# A helical minibinder on the strands of an odorant-binding protein-like target

A helix lying against β-strands has to match a surface on which nonpolar side chains, backbone groups and charges sit close together. This was the problem posed by an odorant-binding protein-like target from Nannospalax galili. All structures and effects on binding described here came from computational prediction, and none from experiment.

Target sequence: MKVLLLTLVLGLVYGELPELTPEQVDGDWRTLYTGADNVEKTSEGGPLRAYYRHMECTPSCENVTLSFYIKFGENCTLITIVGQRTPEGSYTIYAEETGLSTFQVLPLTEKLMSVYNVNVDPEEKTTHMITLIGKETQVTEEQVQEFYQIAEKHGIAKENIQDAVPTDTCED

Starting binder: MTIDELEEEMKQFLKDYEEEMMAKIEEYGKGLSKLDYEAAKQQHKIEVFEMMLEQRKFIRALRAAQ

The 66-residue binder met the target with its second helix. Binder L35, E38 and A39 lay over target N63, V82 and Q84. Binder Q42, K45, I46 and F49 covered the area around target Y94 and L100, while L53, R56 and R60 faced target E124. Each mutant was compared with the parent sequence, the best design up to that point. Below, mutations always refer to the binder.

## The strands around Y94 and Q84

Q42E was predicted to destabilize the complex severely. Binder Q42 had rested against target I81 and hydrogen-bonded to the backbone of Y94, whereas the mutant could not be placed reliably. Glutamate has nearly the same shape but cannot donate a hydrogen bond, and partly burying its charge was probably costly.

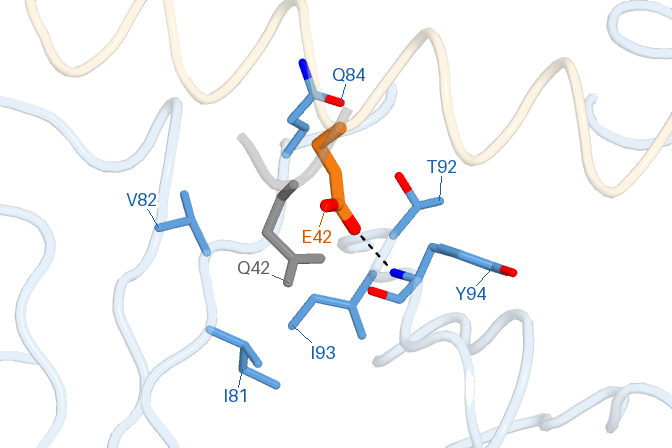
Q42E beside target I81 and Y94, with the old side chain gray, the new one orange and target residues blue. These views use one predicted model apiece and draw its polar contacts as dashes; only those that persist from model to model count as bonds in the text.

A39R+K45Q+M52F was also predicted to be strongly destabilizing, leaving no dependable binding geometry. Binder A39 had touched target Q84, K45 had lain against Y94, and M52 had grazed P122. Arginine may have crowded the strands, or glutamine may have covered the tyrosine less well, but the effects could not be separated.

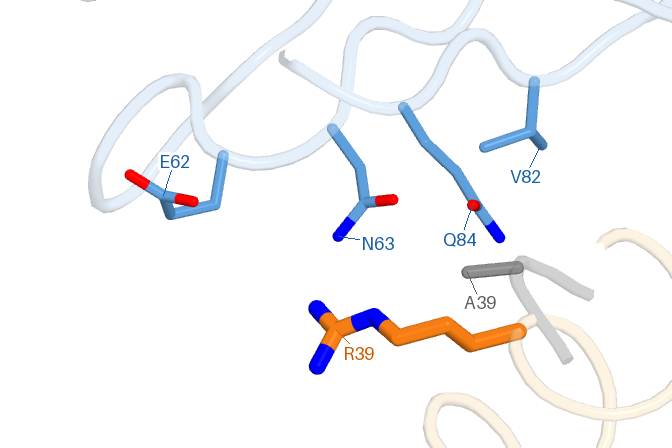
A39R near target E62, N63, V82 and Q84.

## E124 and the neighboring nonpolar patch

R56Q alone brought a large predicted destabilization. Binder R56 had formed both a salt bridge with target E124 and a hydrogen bond to the backbone of the loop residue P122. The mutant's placement was uncertain, plausibly because a shorter, neutral side chain could not do both jobs.

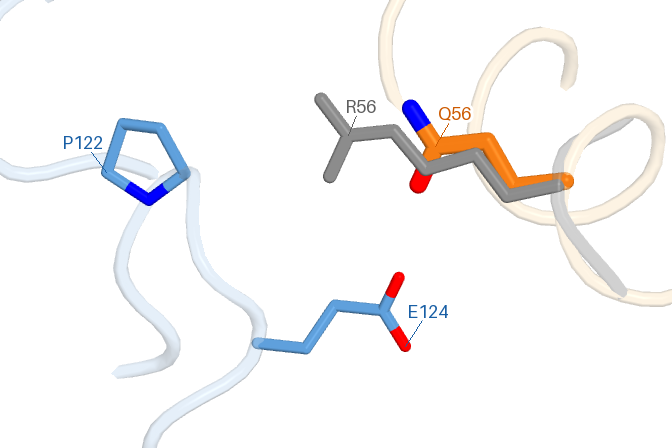
R56Q, overlaid on the parent's pose, with target P122 and E124.

I46K+F49H+L53A was predicted to destabilize the complex greatly, and no convincing arrangement emerged. Binder I46 had covered target T92 and L100, F49 had nestled among Y94, G99, L100 and V120 through P122, and L53 had leaned on E124. Adding charge and polarity while removing nonpolar surface probably made this face harder to bury.

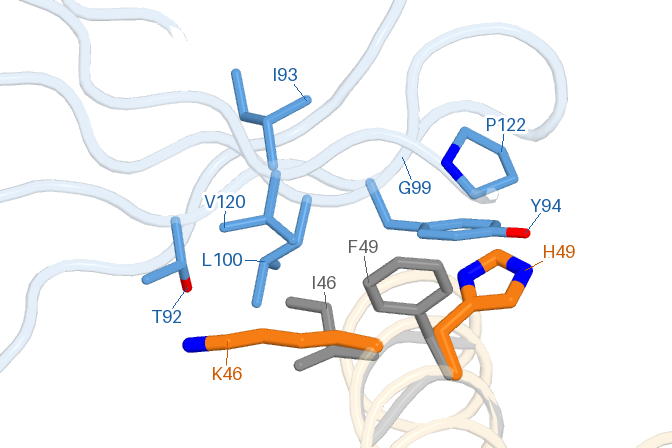
F49H and I46K, overlaid on the parent's pose, near target T92, Y94, L100 and V120.

## Along the second helix

A39H was predicted to destabilize the complex, though less drastically. Where alanine had sat against target Q84, histidine only brushed N63, V82 and Q84. Binder Q42 gained packing against Y94, but E38 lost its hold on V82. The polar ring apparently fitted this spot poorly.

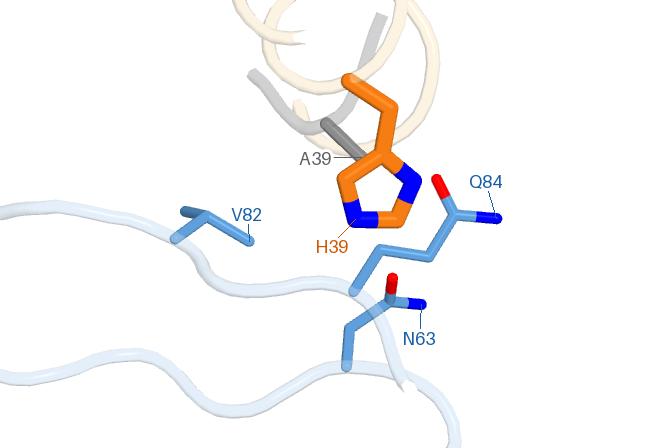
A39H with target N63, V82 and Q84.

With R60P, the predicted destabilization was severe and the docking unresolved. Proline could not replace the salt bridge from binder R60 to target E124. It also lacks the backbone NH that a helix uses, so lost charge and helix distortion were both possible causes.

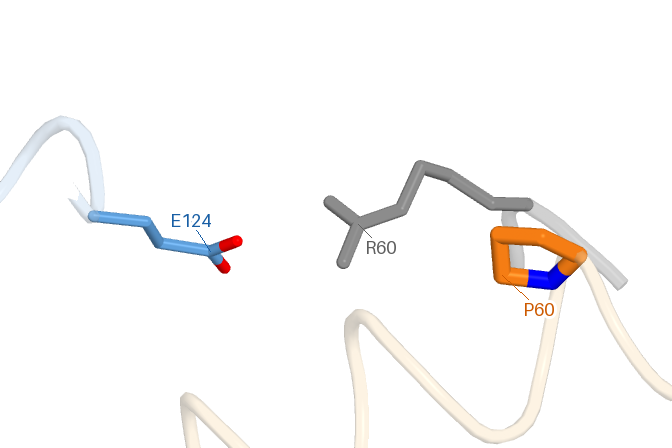
R60P near target E124.

E38K+F49Y+E50Q was predicted to destabilize the complex sharply, yielding no trustworthy structure. Binder E38 had contacted target V82, and E50 had only skimmed L100. Tyrosine added a hydroxyl to the closely surrounded F49 ring, where it may have lacked room or a partner, although the charge changes could also have mattered.

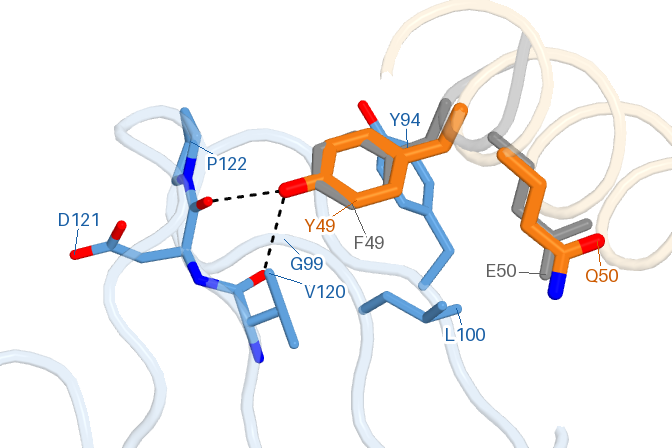
F49Y and E50Q near target Y94, L100, V120 and P122.

K45N+I46V+R56E likewise caused a large predicted destabilization, with no settled placement. It shortened the side chains that had covered target Y94, T92 and L100, and put a negative charge where arginine had paired with E124. Given the R56Q result, losing that arginine might have sufficed.

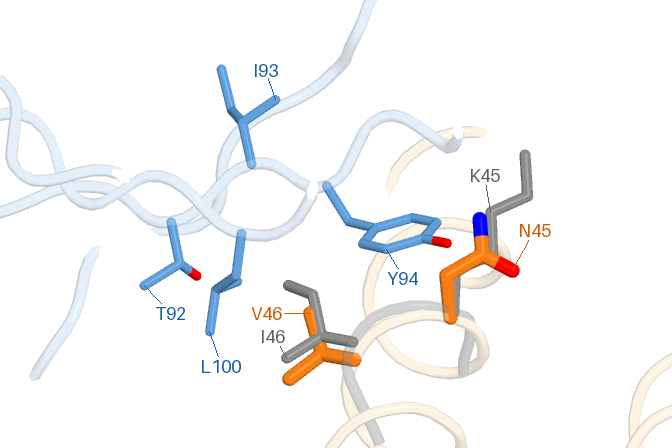
I46V and K45N, overlaid on the parent's pose, with target T92, I93, Y94 and L100.

Q42I+K45W+F49L was predicted to be highly destabilizing, and its position on the target remained undefined. Isoleucine could not make the hydrogen bond from binder Q42 to the target backbone, tryptophan added bulk beside Y94, and leucine replaced the broad F49 ring. Nonpolar character alone apparently did not ensure a fit.

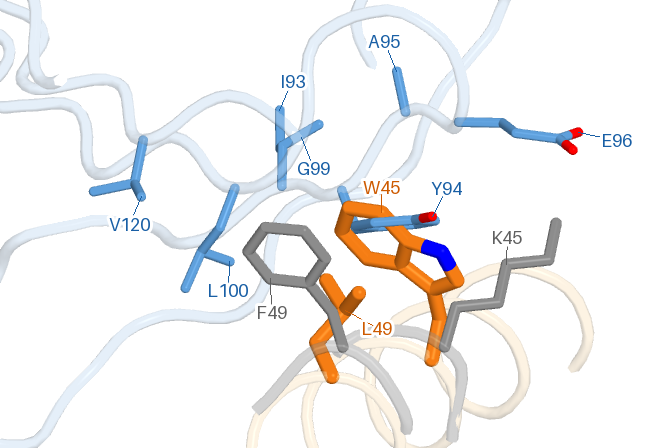
F49L and K45W, overlaid on the parent's pose, near target Y94, G99, L100 and V120.

A39V was predicted to stabilize the complex and became the parent sequence. Valine packed against target V82, whereas alanine had touched Q84, and binder Q43 now hydrogen-bonded to Q84. Binder L35 traded V82 for T58, and E38 loosened its contact with V82. A compact, branched hydrocarbon seemed to suit the target's valine while letting the neighboring amides pair.

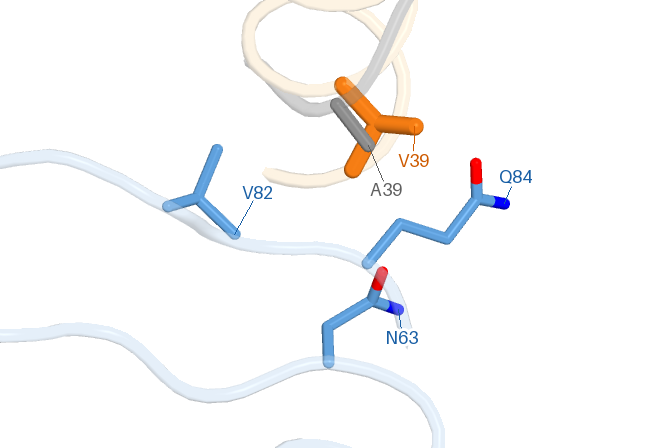
A39V with target N63, V82 and Q84.

## The L100 patch and its periphery

On this new parent, I46V+F49N+L53Q was predicted to destabilize the complex heavily. Smaller or more polar residues replaced those that had covered target T92, the Y94 and L100 patch, and E124. No reliable complex was found, consistent with a need for nonpolar bulk along this stretch.

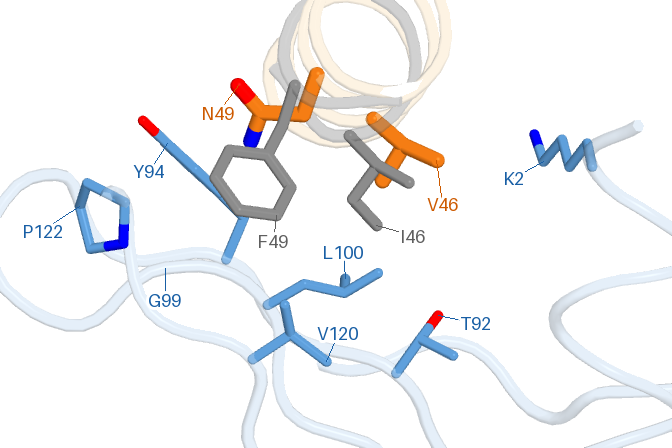
F49N and I46V, overlaid on the parent's pose, near target T92, Y94, L100 and V120.

M10L+E18H+E50K was predicted to stabilize the complex, and all three mutations were carried forward. Binder positions 10 and 18, in the first helix, made no persistent target contact before or after, and K50 grazed target L100 just as E50 had. The contacts did not explain the gain. Better helix packing or less negative charge near an acidic target might have contributed, but no mutation was tested alone.

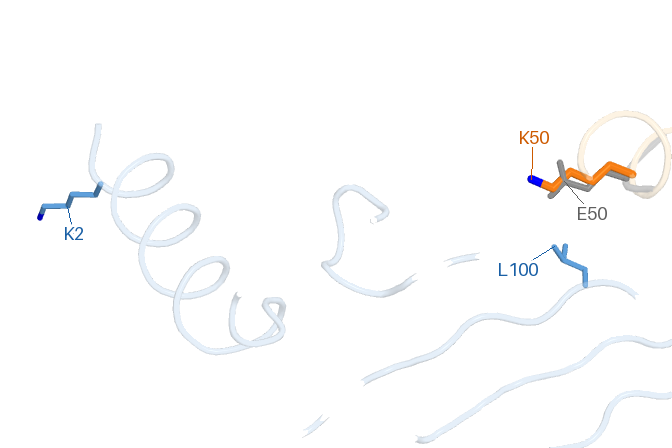
E50K near target K2 and L100.

## The V82 and Q84 edge

E38L+Q43K+M52A was predicted to destabilize the complex. Binder L38 only skimmed target V82, as glutamate had, and A52 lost methionine's faint contact with P122. K43 lay against Q84 without the former hydrogen bond, while Q42 gained packing on Y94. The missing bond was a plausible, unisolated cause.

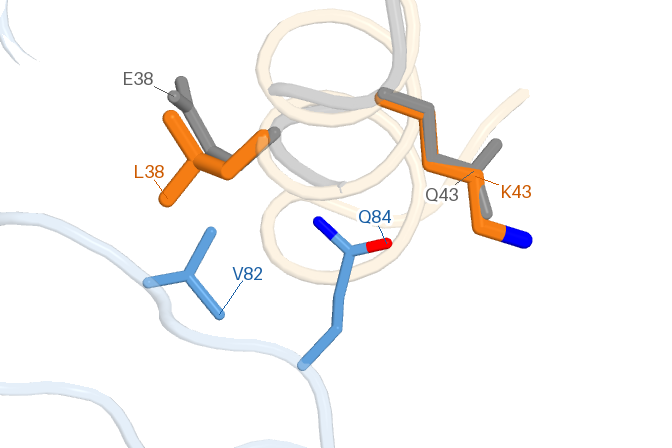
Q43K and E38L with target V82 and Q84.

The reversion V39A was predicted to destabilize the complex. Alanine hardly reached target V82, and although binder L35 regained contact there, the hydrogen bond from Q43 to Q84 disappeared. This supported the idea that valine both filled space and helped position its neighbor.

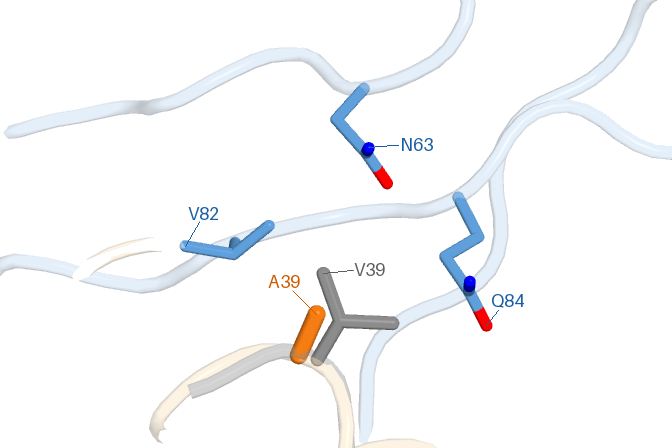
V39A with target N63, V82 and Q84.

Q43R left the predicted stability essentially unchanged and was not retained. Arginine kept the hydrogen bond to target Q84 and added packing against it. The position therefore seemed to tolerate a longer, charged donor.

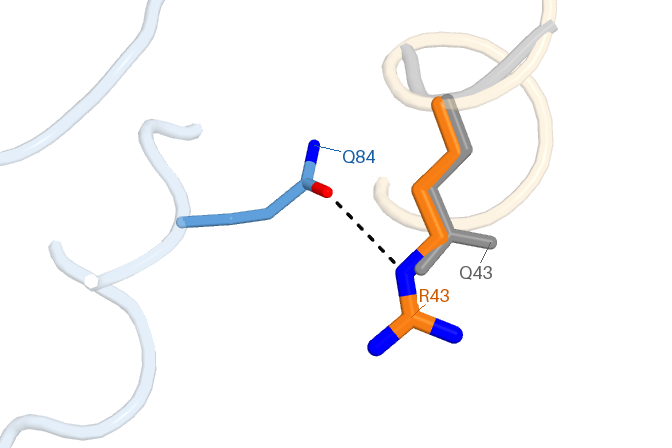
Q43R with target Q84.

## The center and far end of the interface

V39T+I46F+F49L was predicted to destabilize the complex profoundly, with no credible docking. Threonine put a hydroxyl where valine had met target V82. The other mutations moved the aromatic ring from position 49 to position 46, which had faced T92 and L100. Those two sites were probably not interchangeable, though threonine clouded the comparison.

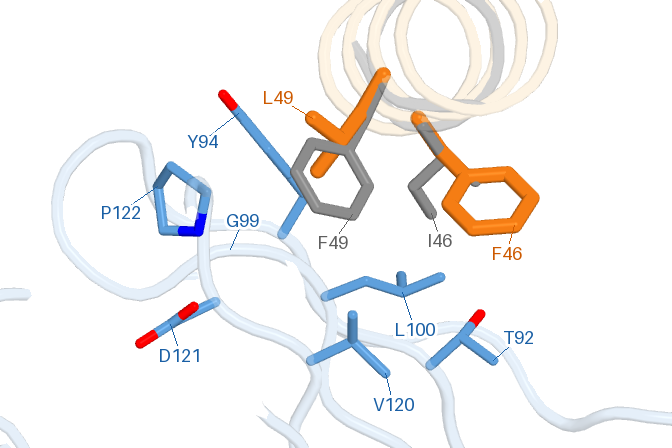
F49L and I46F, overlaid on the parent's pose, near target T92, Y94, L100 and V120.

K50E+L53W+R60E produced a large predicted destabilization and an indeterminate binding mode. Glutamate at position 50, beside target L100, had been tolerated in earlier parents. Likelier causes were the bulky tryptophan next to E124 and the replacement of the R60 salt bridge with like charges.

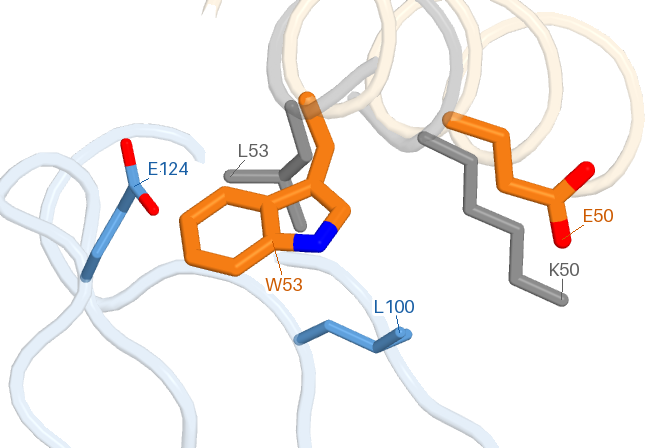
L53W and K50E, overlaid on the parent's pose, with target L100 and E124.

## The interface as a whole

The best design was M10L+E18H+A39V+E50K. It was predicted to form a far more stable complex than the starting binder, with a confidently modelled interface.

Final binder: MTIDELEEELKQFLKDYHEEMMAKIEEYGKGLSKLDYEVAKQQHKIEVFKMMLEQRKFIRALRAAQ

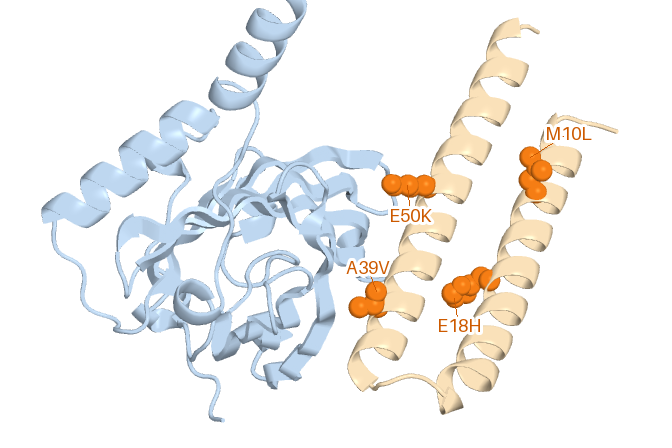
The final complex, with the target pale blue, the binder pale orange and side chains that differ from the start as orange spheres.

The predictions favored valine at binder position 39 against target V82, and glutamine or arginine at 43 to hydrogen-bond with Q84. They favored neutral Q42 at the Y94 backbone, and arginines at 56 and 60 facing E124, with R56 also reaching the P122 backbone. Between these anchors, the preferred designs kept K45 along Y94, I46 on T92 and L100, F49 in the patch from Y94 to P122, and L53 against E124, although these positions were only changed in combinations.

The predictions argued against histidine or alanine at 39, glutamate at 42, proline at 60, and loss of positive charge opposite E124. They also disfavored combinations that shrank, enlarged or added polarity to the nonpolar center.